# Designing a minibinder against (3R)-hydroxymyristoyl-ACP dehydratase

The target is (3R)-hydroxymyristoyl-ACP dehydratase from unclassified Candidatus Omnitrophota.

Target sequence: MRWLLLDQVVAVHRGKKAVTLSRVPQAPYSREVLFIEMMAQTGGLLVGAESDYNNDVIFAKIETATFTEPPAPGTALTIEASADGLAPEGGWIEGQITSSGGVVAKAKLLLMSVGRLIPESQRSIAFHDNFMNHFKVREKVTVS

Starting binder: MDFPFSEKEVVKVILKLLKRNGEFPTLSMVFYELKKKNPKLPANLPNLDYVMKIIFKTVIEYSQ

The predicted pose of the binder on its target:
């Protein structure tokens, strides 16, 4: 379910930015909530890289969020999550979703990197082997 | 302006989804269940932030 929000992990530039691809969903959930989840999952990839995906990542707070008129379902989306430096415990992530028509959503999110607080089956942002292998996440991580 | 569910009601939804699915729910899963109970629930910043804080608190408390 969770990884169905993202189509592809494009890149994770350690400590700087993660980029993913998706599409506007036709799911019954509100599109604003789904867009927040897309930015949070993309930010989780960025934060998770600091522990080589060994720590859990918890989505702790939405500080700001803005949305434009959403494009039609199926429209291609680029999701970016960026930070100006990350501490080992996580930090603030600037999320942005764009389409060919421009900005779709922006958010400022607090993500926390915590030790293994909960069993893998109960994680809110999980980097289990099936997810990591499907998206080839570790292969996309670079240091710049 | 006023969120129509108590914190206790939101926690019940979180734990129900945890039990049903074997993992803590995402924000979108919790919001979907809440909108089934109250279709007028807006997906605005205050409501998203409030629900996300409850999920975070529940995850931490359940893990201890």
């Amino acid at each position: 379910m969770r990884w169905l929000l993202l189509d592809q992990v494009v890149a994770v530039h350690r400590g700087k930015k993660a980029v993913t691809l998706s599409r506007v969903p036709q799911a019954p959930y509100s599109r604003e909530v789904l867009f927040i989840e897309m930015m949070a999952q993309t930010g989780g990839l960025l934060v998770g890289a600091e522990s080589d995906y060994n720590n859990d990542v918890i989505f702790a707070k939405i500080e700001t969020a803005t949305f434009t008129e959403p494009p039609a379902p199926g429209t291609a989306l680029t999701i970016e999550a960026s930070a100006d430096g990350l501490a080992p415990e996580g930090g603030w992530i600037e999320g942005q979703i764009t389409s060919s028509g421009g900005v779709v959503a922006k958010a400022k999110l607090l993500l926390m990197s915590v030790g293994r607080l909960i069993p893998e089956s109960q994680r809110s942002i999980a980097f289990h082997d099936n997810f990591m292998n499907h998206f080839k996440v570790r292969e996309k991580v670079t240091v710049s | 302006m006023d969120f129509p569910f108590s914190e206790k009601e939101v926690v019940k939804v979180i734990l129900k989804l945890l039990k049903r699915n074997g993992e803590f729910p995402t924000l979108s899963m919790v919001f979907y269940e809440l909108k089934k109970k109250n279709p007028k629930l807006p997906a605005n910043l205050p409501n998203l932030d409030y629900v996300m804080k409850i999920i975070f608190k529940t995850v931490i408390e359940y893990s201890q």

Every structure here is predicted, and every verdict on binding is computed from those structures rather than measured.

## Helices 2 and 3 and the nearby loops

The starting design has no reliable pose, so its loop residue Phe24 has no known partner. What does Phe24Ser do?

Result: The mutant scores below the starting design, which remains the incumbent. It also lacks a reliable pose, so contacts cannot explain the drop.

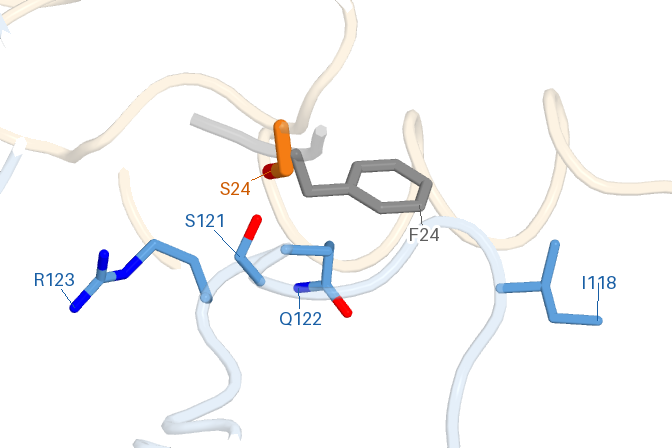
Phe24Ser near target Ile118 and Gln122, with the old side chain gray, the new one orange and target residues blue. These views use one predicted model apiece and draw its polar contacts as dashes; the description keeps to bonds found in a majority of the models.

Binder Asp49 and Val59, both in helix 3, likewise have no assignable contacts. How does Asp49Asn + Val59Ile fare?

Result: It scores above the incumbent and replaces it. A pose emerges in which Asn49 lies against target Ile62 and hydrogen-bonds to its backbone, while Ile59 meets target Ile118. Unlike aspartate, asparagine can donate a side-chain hydrogen bond, though either substitution could account for the gain.

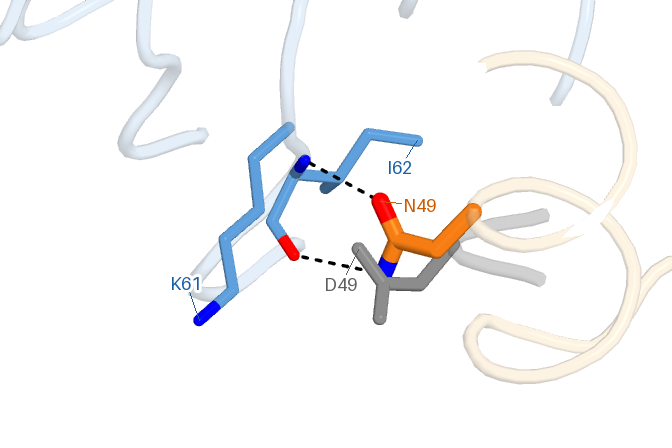
Asp49Asn beside target Lys61 and Ile62.

In helix 2, the backbone of binder Ser28 hydrogen-bonds to target Glu37. In helix 3, Tyr62 rests on target Gln122 and hydrogen-bonds to it. What follows from Ser28Tyr + Tyr62Asn?

Result: The mutant scores about level with the incumbent and is not kept. Tyr28 trades the backbone bond for contact with target Ser30, Val33 and Leu34, while Asn62 retains only the hydrogen bond. Gains and losses may cancel.

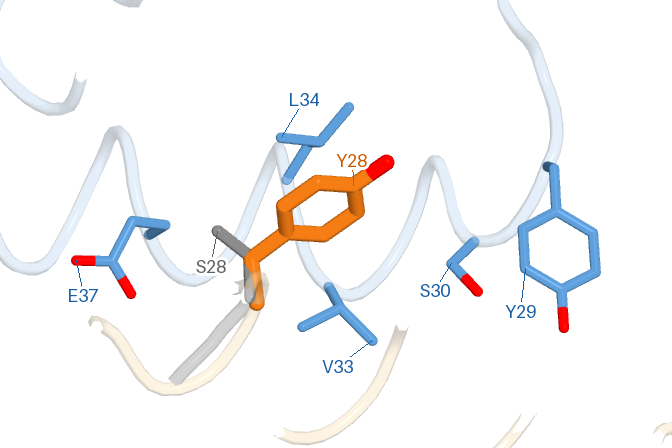
Ser28Tyr among target Ser30, Val33, Leu34 and Glu37.

Next to binder Ser28 and its bond to target Glu37, Met29 touches target Met1. How does Ser28Val + Met29Phe compare?

Result: This pair scores above the incumbent and is carried forward. Val28 nestles among target Tyr29, Val33, Leu34 and Glu37, and Phe29 touches target Met1 and Tyr29. Together they probably bury more of this largely nonpolar patch.

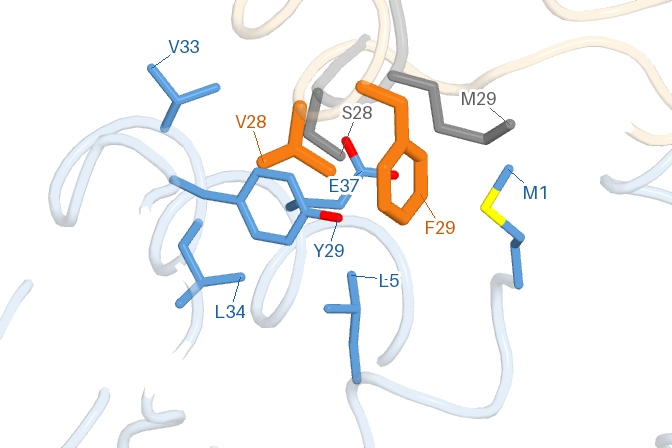
Ser28Val + Met29Phe with target Met1, Tyr29, Val33, Leu34 and Glu37.

In the binder's loops, Phe24 grazes target Gln122, and Ala43 brushes target Ser30 and Val33. What comes of Phe24Leu + Ala43Met?

Result: The incumbent stays, as the mutant scores below it. Met43 reaches target Val33, but Leu24 finds no lasting partner. Binder Thr26 loses its bond to target Glu37 and Leu48 leaves target Val33, which may outweigh the new contact.

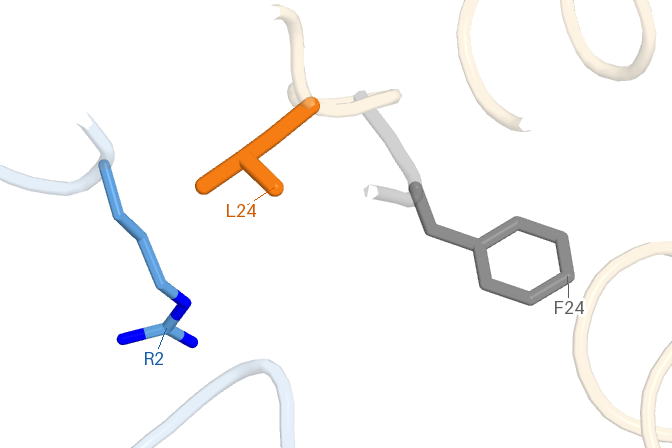
Phe24Leu near target Arg2, with the old binder laid onto the new pose.

Binder Leu45, in helix 3, sits against target strand residues Ile62 and Thr64. What is the effect of Leu45Phe?

Result: It scores far below the incumbent and is dropped. The complex no longer has a reliable pose, suggesting that the ring is too bulky or rigid here.

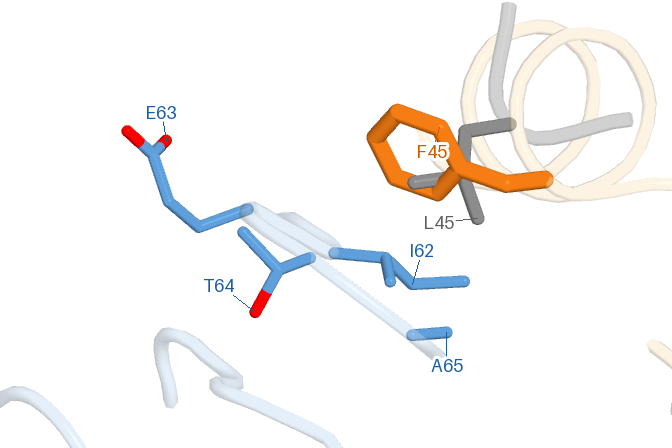
Leu45Phe beside target Ile62, Glu63, Thr64 and Ala65.

Binder Phe31, in helix 2, leans on target Val33, while Tyr62 only skims target Gln122. Where does Phe31Leu + Tyr62Phe land?

Result: It scores below the incumbent, which stands. Leu31 touches target Tyr29 and Val33, and Phe62 reaches target Ile118. However, the pose shifts, pulling binder Val28 and Phe29 off target Tyr29 and Leu27 off target Val33, a plausible cost.

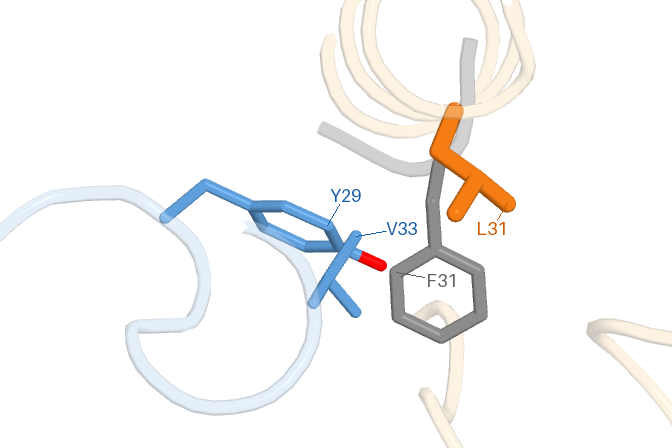
Phe31Leu with target Tyr29 and Val33.

Binder loop residue Glu23 makes glancing contact with target Met1, as Tyr62 does with target Gln122. What happens with Glu23Arg + Tyr62Leu?

Result: The pair scores below the incumbent and is set aside. Arg23 lies along target Gln122, Arg123 and Ile125, bonding to the Arg123 backbone. Leu62 has no stable contact, and binder Thr26 loses its bond to target Glu37. More contacts do not necessarily make a better interface.

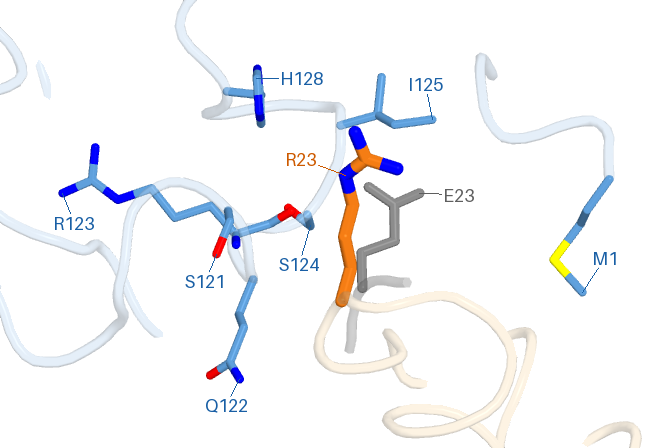
Glu23Arg near target Met1, Gln122, Arg123 and Ile125.

## Helix 3 and the target's strands

Binder Met52 rests on target Phe59, Lys61 and Ile62. How does Met52Leu perform?

Result: Scoring above the incumbent, it takes over. Leu52 touches the same residues, so the contacts alone do not explain the gain. Its less flexible, branched side chain may fit this surface more snugly.

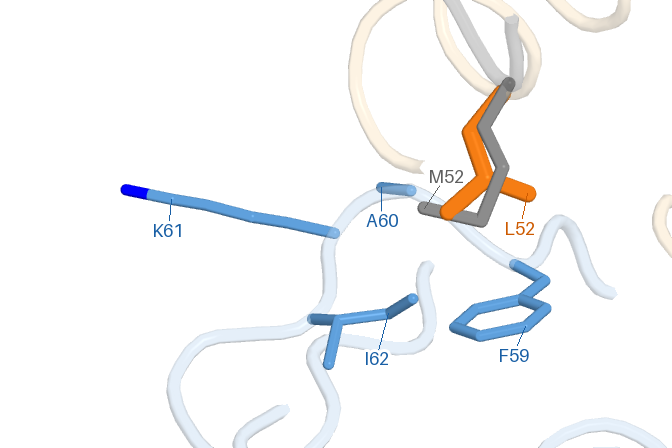
Met52Leu against target Phe59, Lys61 and Ile62.

Near the end of helix 3, binder Ser63 touches target Leu117 and hydrogen-bonds to its backbone. What does Ser63Ile change?

Result: The mutant scores roughly even with the incumbent and is not adopted. Ile63 still touches target Leu117 but lacks a hydroxyl. Added nonpolar surface may offset the missing bond.

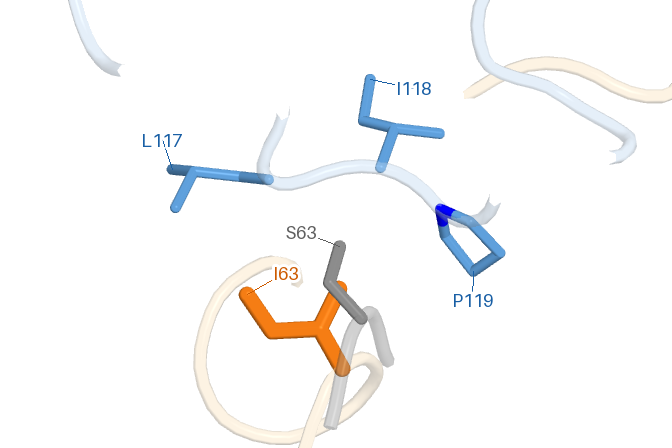
Ser63Ile near target Leu117, Ile118 and Pro119.

Binder Asn49 lies against target Ile62 and bonds to its backbone. How does Asn49Tyr turn out?

Result: It scores far below the incumbent and is discarded. Tyr49 keeps the contact without the hydrogen bond, and binder Leu27, Phe29 and Tyr32 lose contacts in helix 2. The small amide probably anchors the binder to the strand in a way the ring cannot.

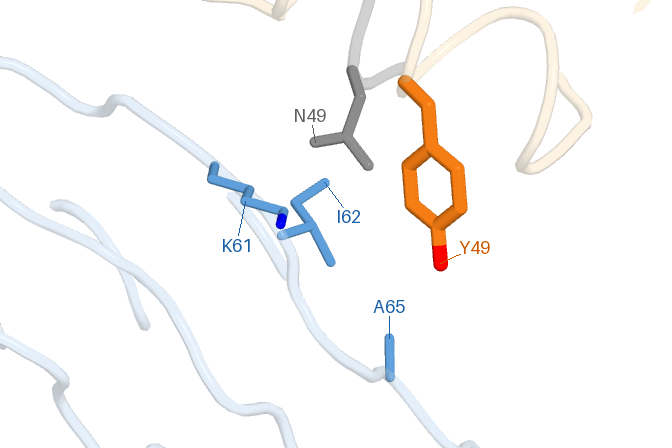
Asn49Tyr beside target Lys61, Ile62 and Ala65.

Binder Leu45 covers target Ile62 and Thr64, and Leu52 covers target Phe59, Lys61 and Ile62. What about Leu45Phe + Leu52Lys?

Result: The incumbent holds, with this mutant scoring far below it. Phe45 spreads from target Ile62 to Ala65, and Lys52 bonds to the backbone of target Phe59, but binder Leu48 loses target Ile62. Since Leu45Phe also fares badly alone, the lysine's share is unclear.

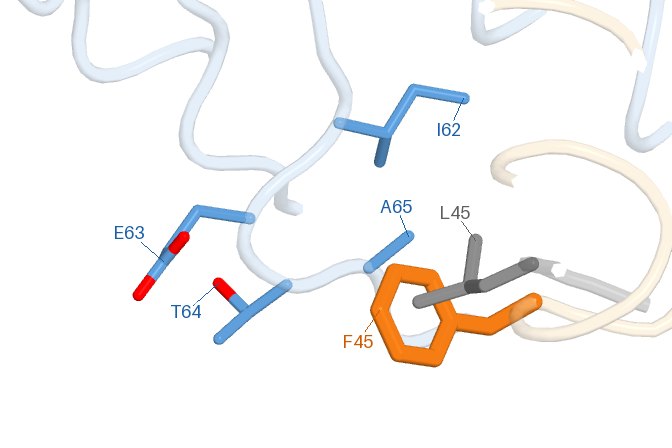
Leu45Phe along target Ile62, Glu63, Thr64 and Ala65.

## Between the target's helix, strands and loops

Binder Phe31 now only brushes target Val33, while Leu48, in helix 3, bridges target Val33 and Ile62. What does Phe31Arg + Leu48Ile bring?

Result: The pair scores far below the incumbent and is not retained. Both new residues touch target Val33, but Ile48 meets target Ile36 instead of Ile62. Binder Phe29 and Tyr32 also lose contacts. The broken bridge may be responsible, though the arginine could contribute.

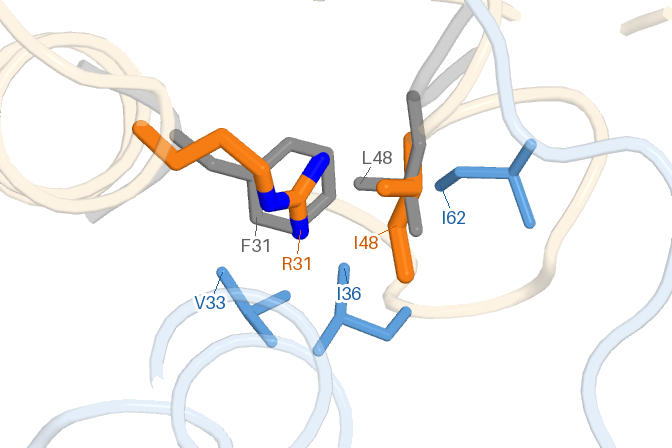
Phe31Arg + Leu48Ile with target Val33, Ile36 and Ile62.

Binder loop residue Pro42 has no consistent target contact, and Ser63 touches target Leu117 and bonds to its backbone. How does Pro42Lys + Ser63Thr rank?

Result: It scores above the incumbent, and both substitutions are kept. Thr63 gives up the bond and settles on target Pro119, while Lys42 has no steady partner. The new contact or a more flexible loop might help, but the cause is unresolved.

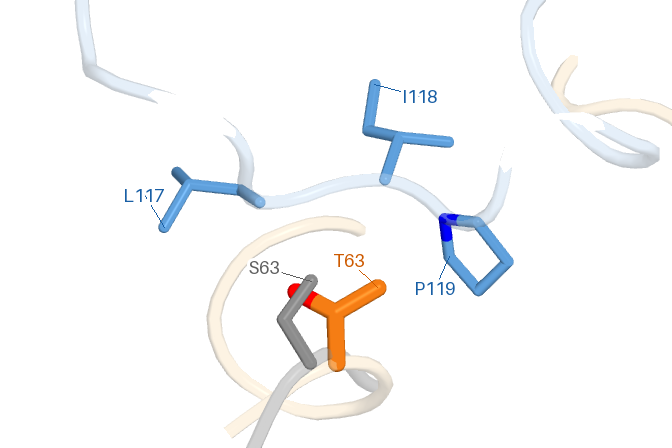
Ser63Thr near target Leu117, Ile118 and Pro119.

Binder Val28 touches target Tyr29, Val33, Leu34 and Glu37, bonding to the last through its backbone. Phe56, in helix 3, covers target Ile58 and Met112. What is the verdict on Val28Ser + Phe56Val?

Result: This mutant scores below the incumbent and is left behind. Ser28 adds a hydrogen bond to target Glu37 but loses its other partners, and Val56 reaches only target Ile58. The extra bond apparently cannot repay the lost nonpolar contact.

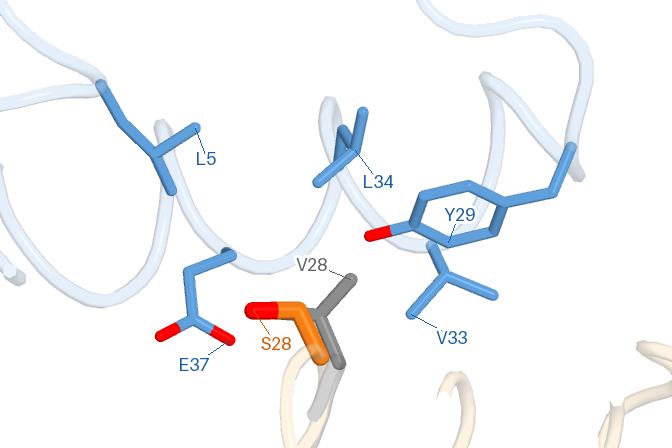
Val28Ser among target Tyr29, Val33, Leu34 and Glu37.

Binder Leu48 still spans target Val33 and Ile62. What does Leu48Lys do there?

Result: It scores far below the incumbent, which remains. Lys48 forms a salt bridge with target Glu32 and touches target Ile36 and Ile62, but leaves Val33. Binder Thr26 and Leu27 lose their bonds to target Glu37. A charge probably suits this greasy site poorly, even with a partner.

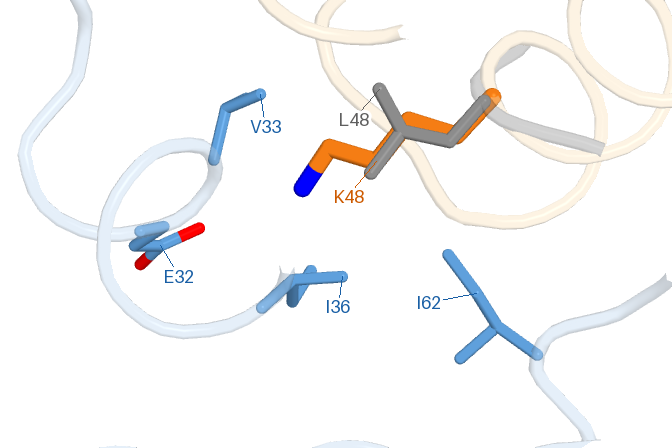
Leu48Lys with target Glu32, Val33, Ile36 and Ile62.

Binder Phe24 now rests on target Ile118 and Gln122, with a backbone-to-backbone bond to the latter. Val28 occupies its patch around target Val33 and Glu37. How does Phe24Gln + Val28Lys do?

Result: Scoring far below the incumbent, it is dropped. Gln24 touches only target Ile125, and binder Leu18 and Glu23 let go of target Gln122. Lys28 gains target Leu5 but loses Val33. Both sites likely prefer nonpolar side chains.

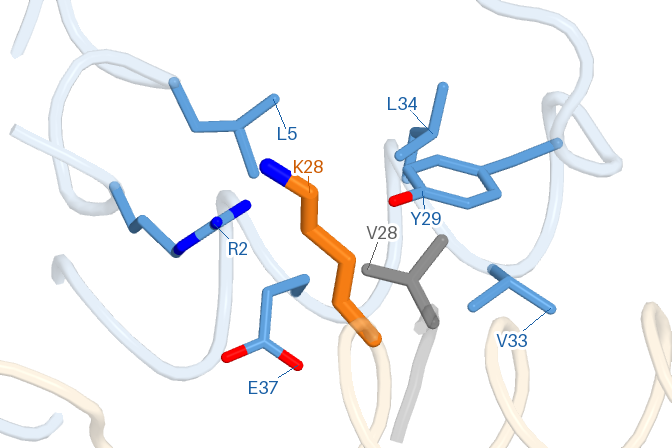
Val28Lys among target Leu5, Tyr29, Val33, Leu34 and Glu37.

Binder Phe24 holds target Ile118 and Gln122, and Phe31 touches target Val33. What is the outcome of Phe24Ala + Phe31Tyr?

Result: The mutant scores below the incumbent and is not kept. Tyr31 preserves its contact, but Ala24 has no lasting one, and binder Leu18 and Glu23 again leave target Gln122. The ring at position 24 may steady this whole loop.

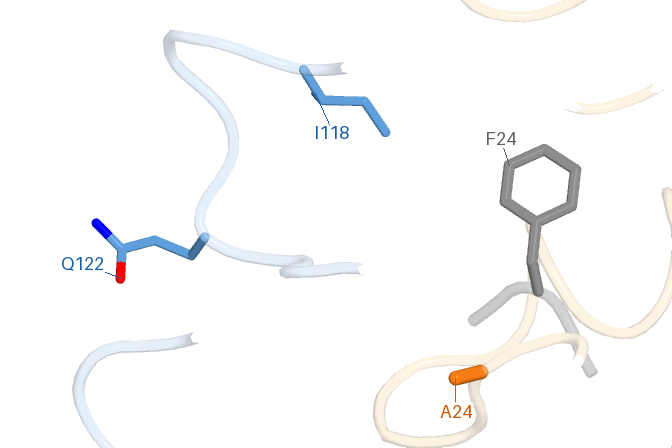
Phe24Ala near target Ile118 and Gln122.

## The whole interface

The best design carries Ser28Val + Met29Phe + Pro42Lys + Asp49Asn + Met52Leu + Val59Ile + Ser63Thr. It scores far above the start and has a confidently predicted interface.

Final binder: MDFPFSEKEVVKVILKLLKRNGEFPTLVFVFYELKKKNPKLKANLPNLNYVLKIIFKTIIEYTQ

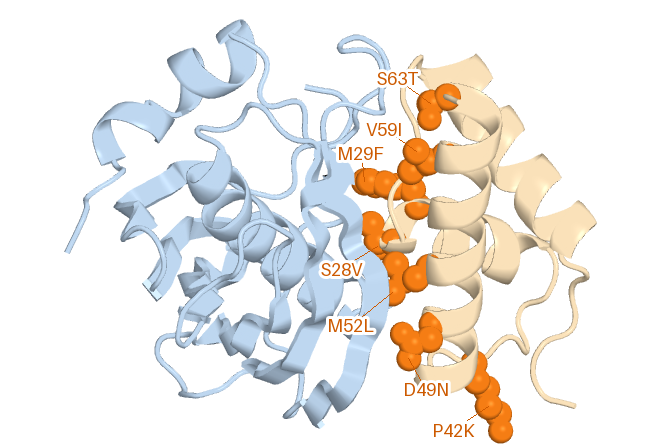
The final complex, with the target pale blue, the binder pale orange and side chains that differ from the start as orange spheres.

Along the target's strands, the predictions favor leucines at binder positions 45, 48 and 52, with Asn49 bonding to the backbone of target Ile62. Single substitutions support each of these choices. Further along, binder Phe56 covers target Ile58 and Met112, and Ile59, Ile60 and Thr63 meet the target loop from Leu117 to Pro119.

Around target Tyr29 and Val33, the predictions favor nonpolar binder residues, namely Val28, Phe29 and Phe31, although this evidence comes from paired substitutions. Hydrogen bonds from binder positions 26 to 28 hold target Glu37. Binder Phe24 rests on target Ile118 and Gln122, and every mutant replacing it scores lower.

The predictions disfavor bulky rings at binder positions 45 and 49 and a positive charge at 48. New contacts, even a salt bridge, tend not to pay when they cost the bonds to target Glu37 or the fit against target Tyr29, Val33 and Ile62.